Replacements in a minibinder against a PaaX-like repressor protein

The binder covered a mostly helical surface of the transcriptional repressor PaaX-like central Cas2-like domain-containing protein from Candidatus Saccharibacteria bacterium, where nonpolar side chains lay among basic and polar ones. All structures and binding effects described here were computed, and none was measured.

Target sequence: MNGKSSDDEKSKQSATILILKALVPYTSQNLKLAYNPSEFFDELERTSGYSRRTLIQTFARAKKQRLINMDPSPALTTKGRQQVQPYIARRLRDGGELMVIFDIPQAFTVQRRRFRELLRYLGFEQVQRSVWISPNDHTNVVNEAISELKLDEWVQVYEAARIK

Starting minibinder, 74 residues: MTEEEEEKIKKKSLEDQAKFFKKLFNGKATDKDYDEMLKEMEEIAEKMKGTEFGKKIAKAKEFVKEYREEEKKQ

Predicted structure:
């Protein structure tokens, strides 16, 4: 899980992550891609150092990988949100931690493996066999993954403060 | 050209572009779609030459050409 970074302190990000960040909800960039794609790519080129050609090719690849959905409008898919999450996550306040506890039956081994891989990708620290923690807020992405994998019955998520 | 005529041209152009870009980014734009959009963009860019909208259309036209070329290399 290398590559976790904050926007302020890291200068180089892959073209893929740059494009995914531009499509995070509540940014004006989503509207630009739908209605003025030339300006969308112009702005990314000006601010990133990647060529326009590279950005267009990377965008096309991201669509093929199903990170981006254009119907009805430009948006990240669940996969896209997961992939960009380590690069946009904020720390939980007051030293809080996101704690994920689970006991997933062997009947759901594939889903358990995918869920553990996501936690590792997001940078969670495994502190016990079935207890993972992060100082960063991955609440929405984790909850979305639990629902998509149908693991709601066996996974618990807490925002916790370490007392001791 | 009157302001009312200019606004009608802008509205139609933006509507046509939105439909085309939806096809483009979903991989459904045909050569006919490209040819028609590029012809329309060229006509509007010339008709509104020197205006901010005309400049934006000229840039949009170059983007469409560039995207078409990159798509051919795939």
């Amino acid at each position: 899980m290398n590559g976790k970074s904050s926007d302020d302190e890291k200068s180089k990000q892959s073209a893929t992550i740059l494009i995914l960040k531009a499509l995070v909800p509540y940014t004006s960039q989503n509207l630009k891609l739908a209605y003025n794609p030339s300006e969308f790519f112009d702005e990314l080129e000006r601010t990133s150092g990647y060529s326009r050609r590279t950005l267009i090719q990377t965008f096309a690849r991201a669509k093929k990988q199903r990170l981006i959905n254009m119907d009805p409008s430009p948006a990240l898919t669940t996969k896209g949100r997961q992939q960009v999450q380590p690069y946009i996550a904020r720390r939980l306040r007051d030293g809080g931690e996101l704690m994920v506890i689970f006991d997933i039956p062997q009947a759901f081994t594939v889903q358990r493996r995918r869920f553990r891989e996501l936690l590792r990708y997001l940078g969670f620290e495994q502190v016990q066999r079935s207890v993972w923690i992060s100082p960063n807020d991955h609440t929405n992405v984790v909850n979305e993954a639990i629902s998509e994998l149908k693991l709601d019955e066996w996974v618990q998520v807490y925002e916790a403060a370490r007392i001791k | 050209m009157t302001e009312e005529e200019e606004e009608k041209i802008k509205k139609k152009s933006l509507e046509d572009q939105a439909k085309f870009f939806k096809k483009l980014f979903n991989g459904k734009a045909t050569d006919k779609d490209y040819d028609e959009m590029l012809k329309e963009m060229e006509e509007i860019a010339e008709k509104m030459k020197g205006t901010e909208f005309g400049k934006k259309i000229a840039k949009a036209k170059e983007f469409v050409k560039e995207y078409r070329e990159e798509e051919k290399k795939q």

The binder met this surface with helices 1 and 3. Each mutant was made from, and compared with, the best design so far, called the template.

The first mutant had tyrosine in place of Phe53 and isoleucine in place of Lys56, binder helix 3 residues with no steady hold on the target. It was predicted to bind worse. No reliable bound arrangement emerged, and the original contacts did not explain the loss.

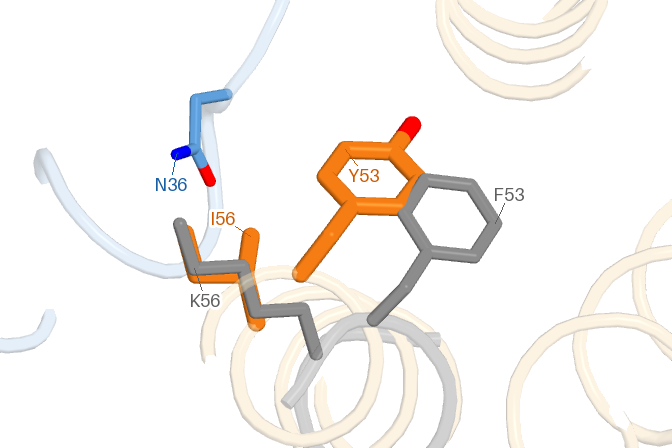
Tyrosine in place of Phe53 and isoleucine in place of Lys56 near target Asn36, with old side chains gray, new ones orange and the target blue. Only one of the repeated predictions is pictured each time, with dashes for its possible hydrogen bonds; the text goes by what most predictions agree on, which may be fewer bonds.

Next came leucine in place of Phe63 and glutamine in place of Tyr67, on helix 3. Phe63 had rested against target Pro37, Ser38, Phe41 and Ile56, while Tyr67 had touched target Ile56 and hydrogen-bonded to target Lys63. The result was a predicted loss, with the binder's placement uncertain. Removing both rings probably cost nonpolar packing.

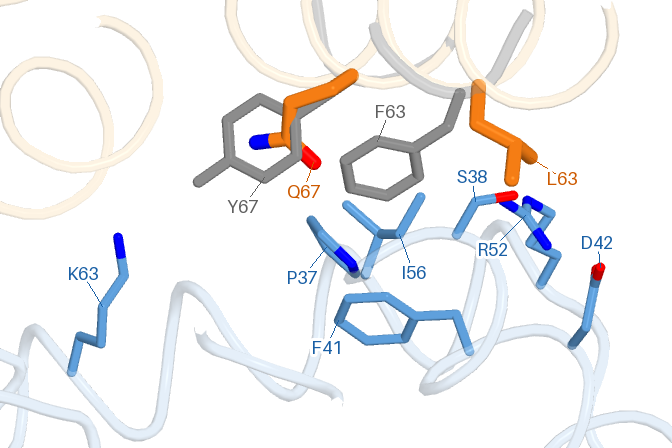
Leucine in place of Phe63 and glutamine in place of Tyr67, overlaid on the template's pose by target Pro37, Phe41, Ile56 and Lys63.

The third mutant combined leucine in place of Phe25 with glutamate in place of Phe63. From helix 1, Phe25 had contacted target Leu33, Pro37, Phe59 and Met70, its backbone bonding to target Lys63; Phe63 shared the proline. Predicted binding fell, and the complex was poorly defined. A charge on a nonpolar patch may have been costly, as may the smaller leucine.

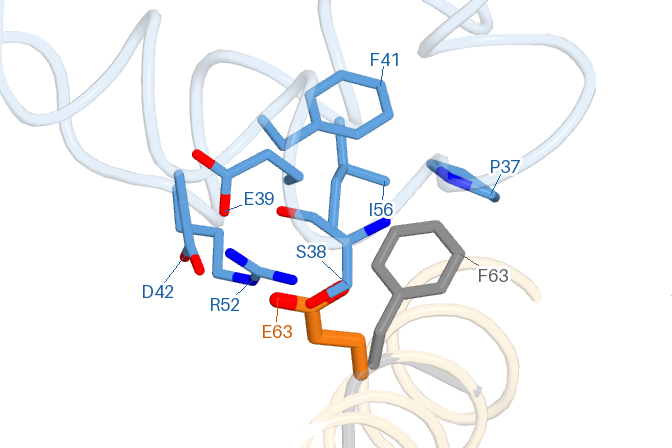
Glutamate in place of Phe63, overlaid on the template's pose by target Pro37, Phe41 and Ile56.

Phenylalanine in place of Ala18, a helix 1 residue lying against target Tyr35, was paired with tyrosine in place of Phe63, over target Pro37 and Phe41. This mutant was predicted to bind worse and could not be placed with confidence. Either the bulk at 18 or the hydroxyl at 63 might have fitted poorly.

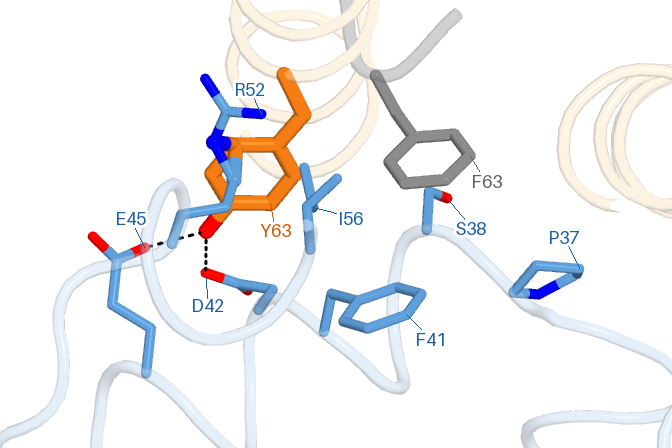
Tyrosine in place of Phe63, with target Pro37, Ser38, Phe41 and Ile56.

The fifth mutant put glutamate in place of Lys28, a binder loop residue without lasting target contact. Predicted binding was essentially unchanged. The glutamate also stayed clear of the target, which may explain why the charge reversal was tolerated, although binder Tyr67 lost its hydrogen bond to target Lys63. The replacement was not kept.

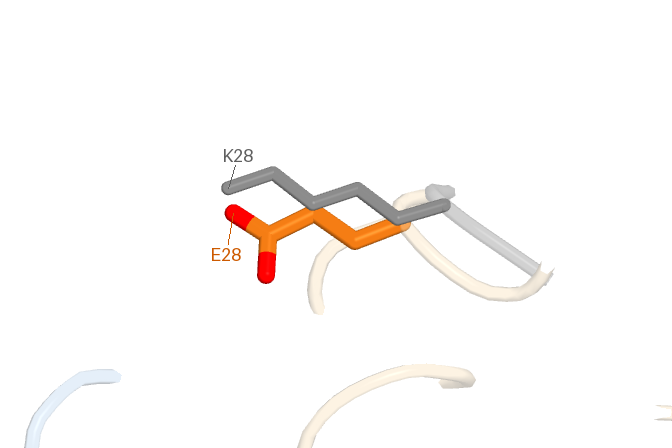
Glutamate in place of Lys28, with no target residue near enough to draw.

The sixth carried phenylalanine in place of Asn26, which had grazed target Met70 from helix 1, and tryptophan in place of Phe63, on the target's Pro37 patch. A predicted loss followed, without a dependable model of the complex. The larger rings may have crowded the interface, but their effects were not separated.

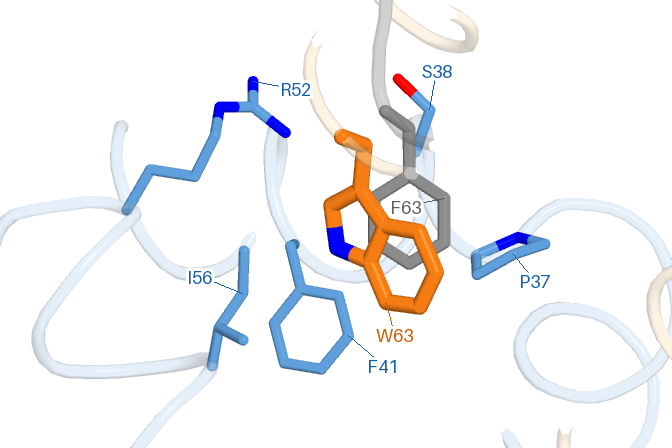
Tryptophan in place of Phe63, with target Pro37, Phe41 and Ile56.

Isoleucine in place of binder Lys56, which had no regular target partner, was then tried alone. It was predicted to bind worse, leaving the docking uncertain. This replacement could thus have contributed to the first mutant's result, though contacts offered no reason why.

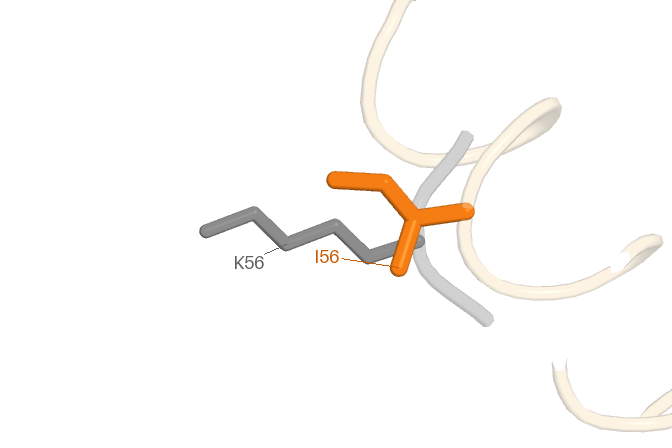
Isoleucine in place of Lys56, with no target residue within drawing range.

The eighth mutant had glutamate in place of Lys8 and tyrosine in place of Phe21, both on helix 1. Lys8 had made no steady contact, and Phe21 had leaned on target Pro37. The pair gave a large predicted gain and became the template. Tyr21 kept the proline contact and also reached target Tyr35, while Glu8 stayed off the interface. Wider aromatic packing was a plausible cause, but an effect of the charge change could not be excluded.

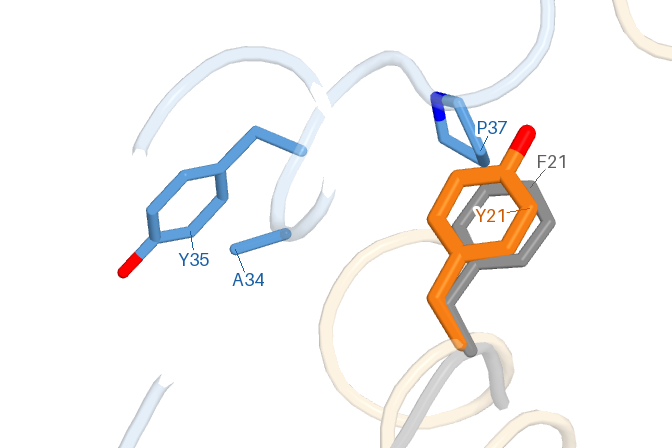
Tyrosine in place of Phe21, with target Ala34, Tyr35 and Pro37.

Onto this template went tyrosine in place of Ala18, the neighbor of target Tyr35, and methionine in place of Phe25, which sat among target Leu33, Pro37, Phe59 and Met70. The outcome was a predicted loss. Tyr18 still met Tyr35, but Met25 did not reach Leu33, and a backbone hydrogen bond between binder Lys59 and target Ser38 disappeared. A flexible chain perhaps filled this site less well than a ring, though Tyr18 may have shared the blame.

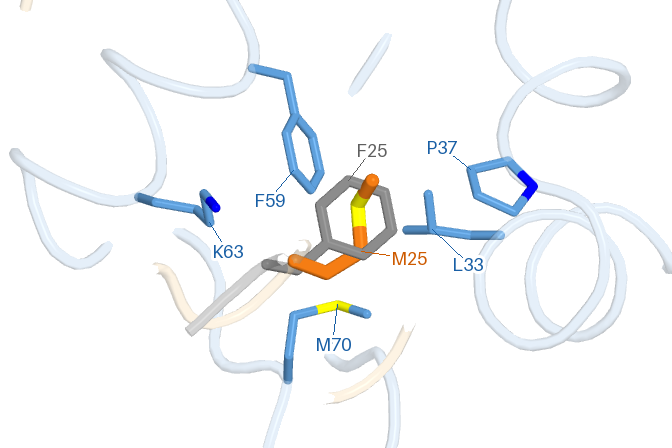
Methionine in place of Phe25, with target Leu33, Pro37, Phe59 and Met70.

The tenth mutant had histidine in place of Phe63 and tyrosine in place of Glu66. Both helix 3 residues had touched target Ile56, and Glu66 had formed a salt bridge with target Arg52. It was predicted to bind far worse, with no trustworthy pose. A more polar ring and the missing charge pair could each have contributed.

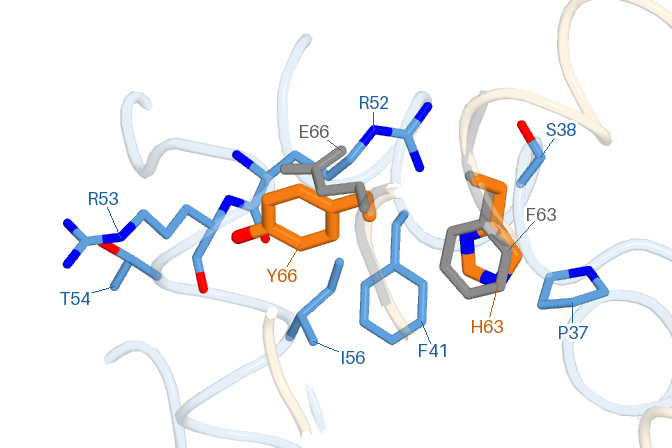
Histidine in place of Phe63 and tyrosine in place of Glu66, overlaid on the template's pose by target Phe41, Arg52 and Ile56.

Leucine in place of Ala18 and valine in place of Tyr21 altered the binder residues covering target Tyr35 and Pro37. The predicted loss was large, and no clear binding mode remained. Valine probably lacked the ring's reach and suited the helix less, while leucine may have been too bulky.

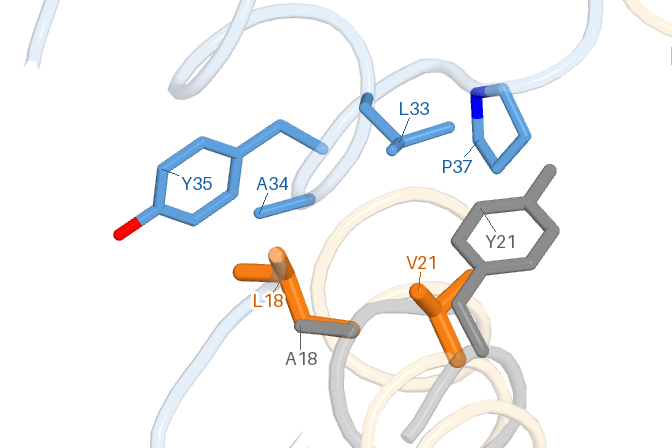
Leucine in place of Ala18 and valine in place of Tyr21, with target Tyr35 and Pro37.

The twelfth mutant had valine in place of Glu70 on helix 3. The glutamate had lain against target Arg53, Ile56 and Gln57, forming a salt bridge with the arginine and a hydrogen bond with the glutamine. The mutant was predicted to bind better and became the template. Val70 touched Ile56 and Gln57 without either polar bond, and binder Glu66 now met Arg53. Those bonds may not have repaid the cost of partly burying a charge beside isoleucine.

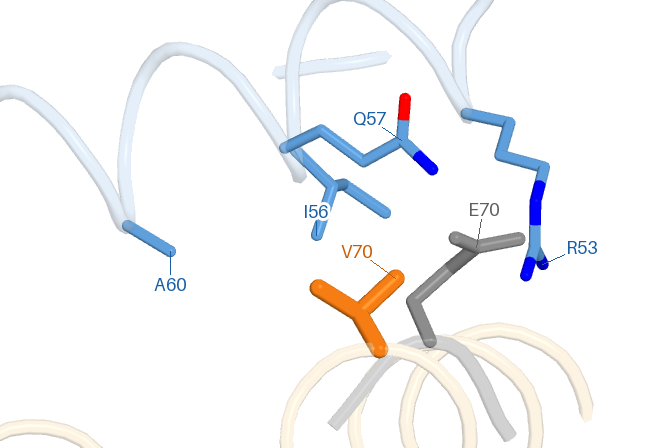
Valine in place of Glu70, with target Arg53, Ile56 and Gln57.

Phenylalanine in place of Val70 followed, at the same spot against target Ile56 and Gln57. Predicted binding held about level, so valine stayed. The ring additionally reached target Ala60, and binder Phe63 met target Arg52, but binder Glu66 left target Arg53. Extra bulk apparently brought no net benefit.

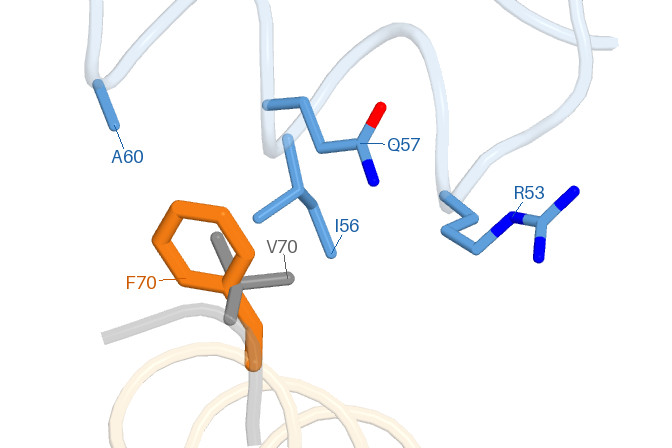
Phenylalanine in place of Val70, with target Ile56, Gln57 and Ala60.

The fourteenth mutant joined asparagine in place of Leu24, which had brushed target Lys63 from helix 1, with methionine in place of Phe63, over target Pro37 and Phe41. It showed a large predicted loss and no convincing docked structure. Losing the flat ring may have loosened packing, and asparagine may have weakened the helix.

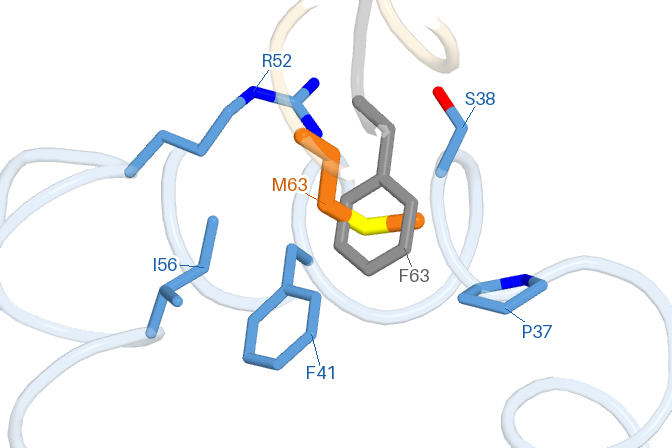
Methionine in place of Phe63, with target Pro37, Ser38, Phe41 and Ile56.

Tryptophan in place of Tyr67 came with methionine in place of Glu71, on helix 3. Tyr67 had touched target Ile56 and bonded to target Lys63, which Glu71 only skimmed. A predicted gain made this the template. Trp67 lay against target Phe41, Ile56 and Phe59, and Met71 against target Ile56 and Ala60. Binder Lys22 gained a hydrogen bond to the backbone of target Pro72, binder Asn26 took over from the Phe25 backbone in bonding to target Lys63, and binder Glu66 left target Arg53. Broader nonpolar coverage likely helped, though neither replacement was tested alone.

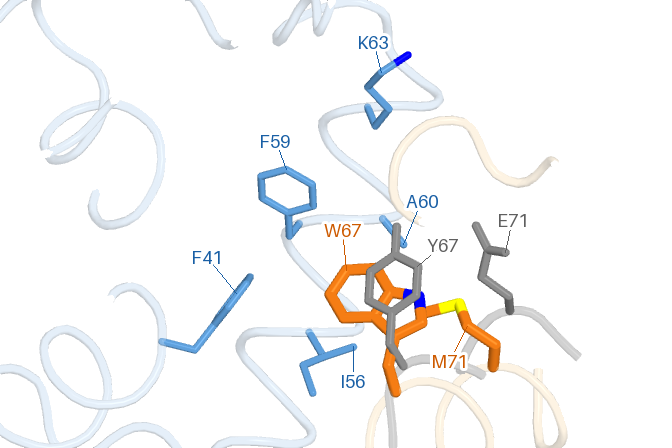
Tryptophan in place of Tyr67 and methionine in place of Glu71, with target Phe41, Ile56, Phe59 and Ala60.

The sixteenth mutant had threonine in place of Val70, which in this template contacted target Arg53, Ile56 and Gln57. There was no appreciable predicted change, and valine was retained. Thr70 kept Ile56 and Gln57, suggesting that an uncharged side chain of similar shape sufficed.

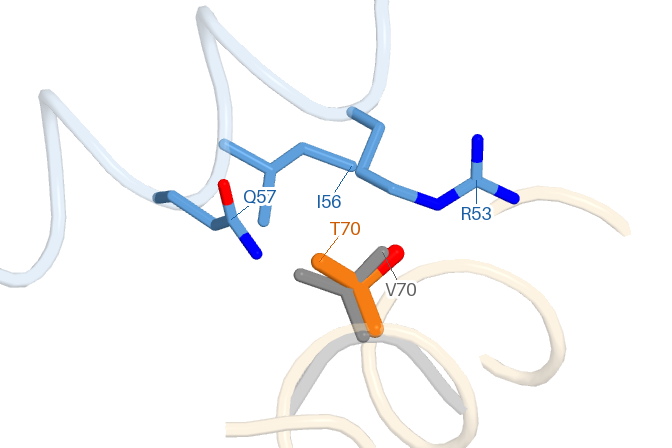
Threonine in place of Val70, with target Arg53, Ile56 and Gln57.

The best design was the fifteenth mutant, carrying Glu8, Tyr21, Trp67, Val70 and Met71. It was predicted to bind far better than the start, with a confidently modelled interface.

Final sequence: MTEEEEEEIKKKSLEDQAKFYKKLFNGKATDKDYDEMLKEMEEIAEKMKGTEFGKKIAKAKEFVKEWREVMKKQ

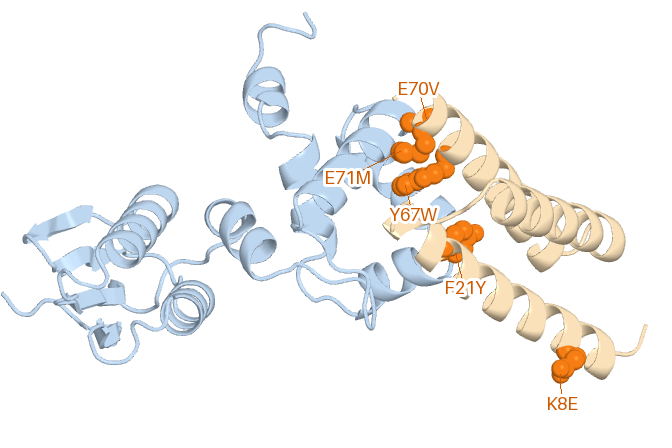
The whole final complex, with the target pale blue, the binder pale orange and side chains that differ from the start as orange spheres.

Against this target, the predictions favored aromatic binder residues over the nonpolar surface: Tyr21 on target Pro37, Phe25 among target Leu33, Pro37, Phe59 and Met70, Phe63 on target Pro37, Ser38 and Phe41, and Trp67 across target Phe41, Ile56 and Phe59. Beside target Ile56 they favored methionine at binder position 71, in company with Trp67, and an uncharged residue at 70, where valine, phenylalanine and threonine fared alike. Polar links completed the modelled interface, from binder Glu66, Lys22 and Asn26 to target Arg52, Asp71 and Lys63, respectively.

The predictions disfavored glutamate at binder position 70, despite its salt bridge, and isoleucine in place of binder Lys56. Every mutant that replaced Phe63, enlarged Ala18, or removed the ring at binder position 21 or 25 was also predicted to bind worse. Those replacements always came in pairs, so they argued for keeping the rings and the small alanine without establishing the worth of each.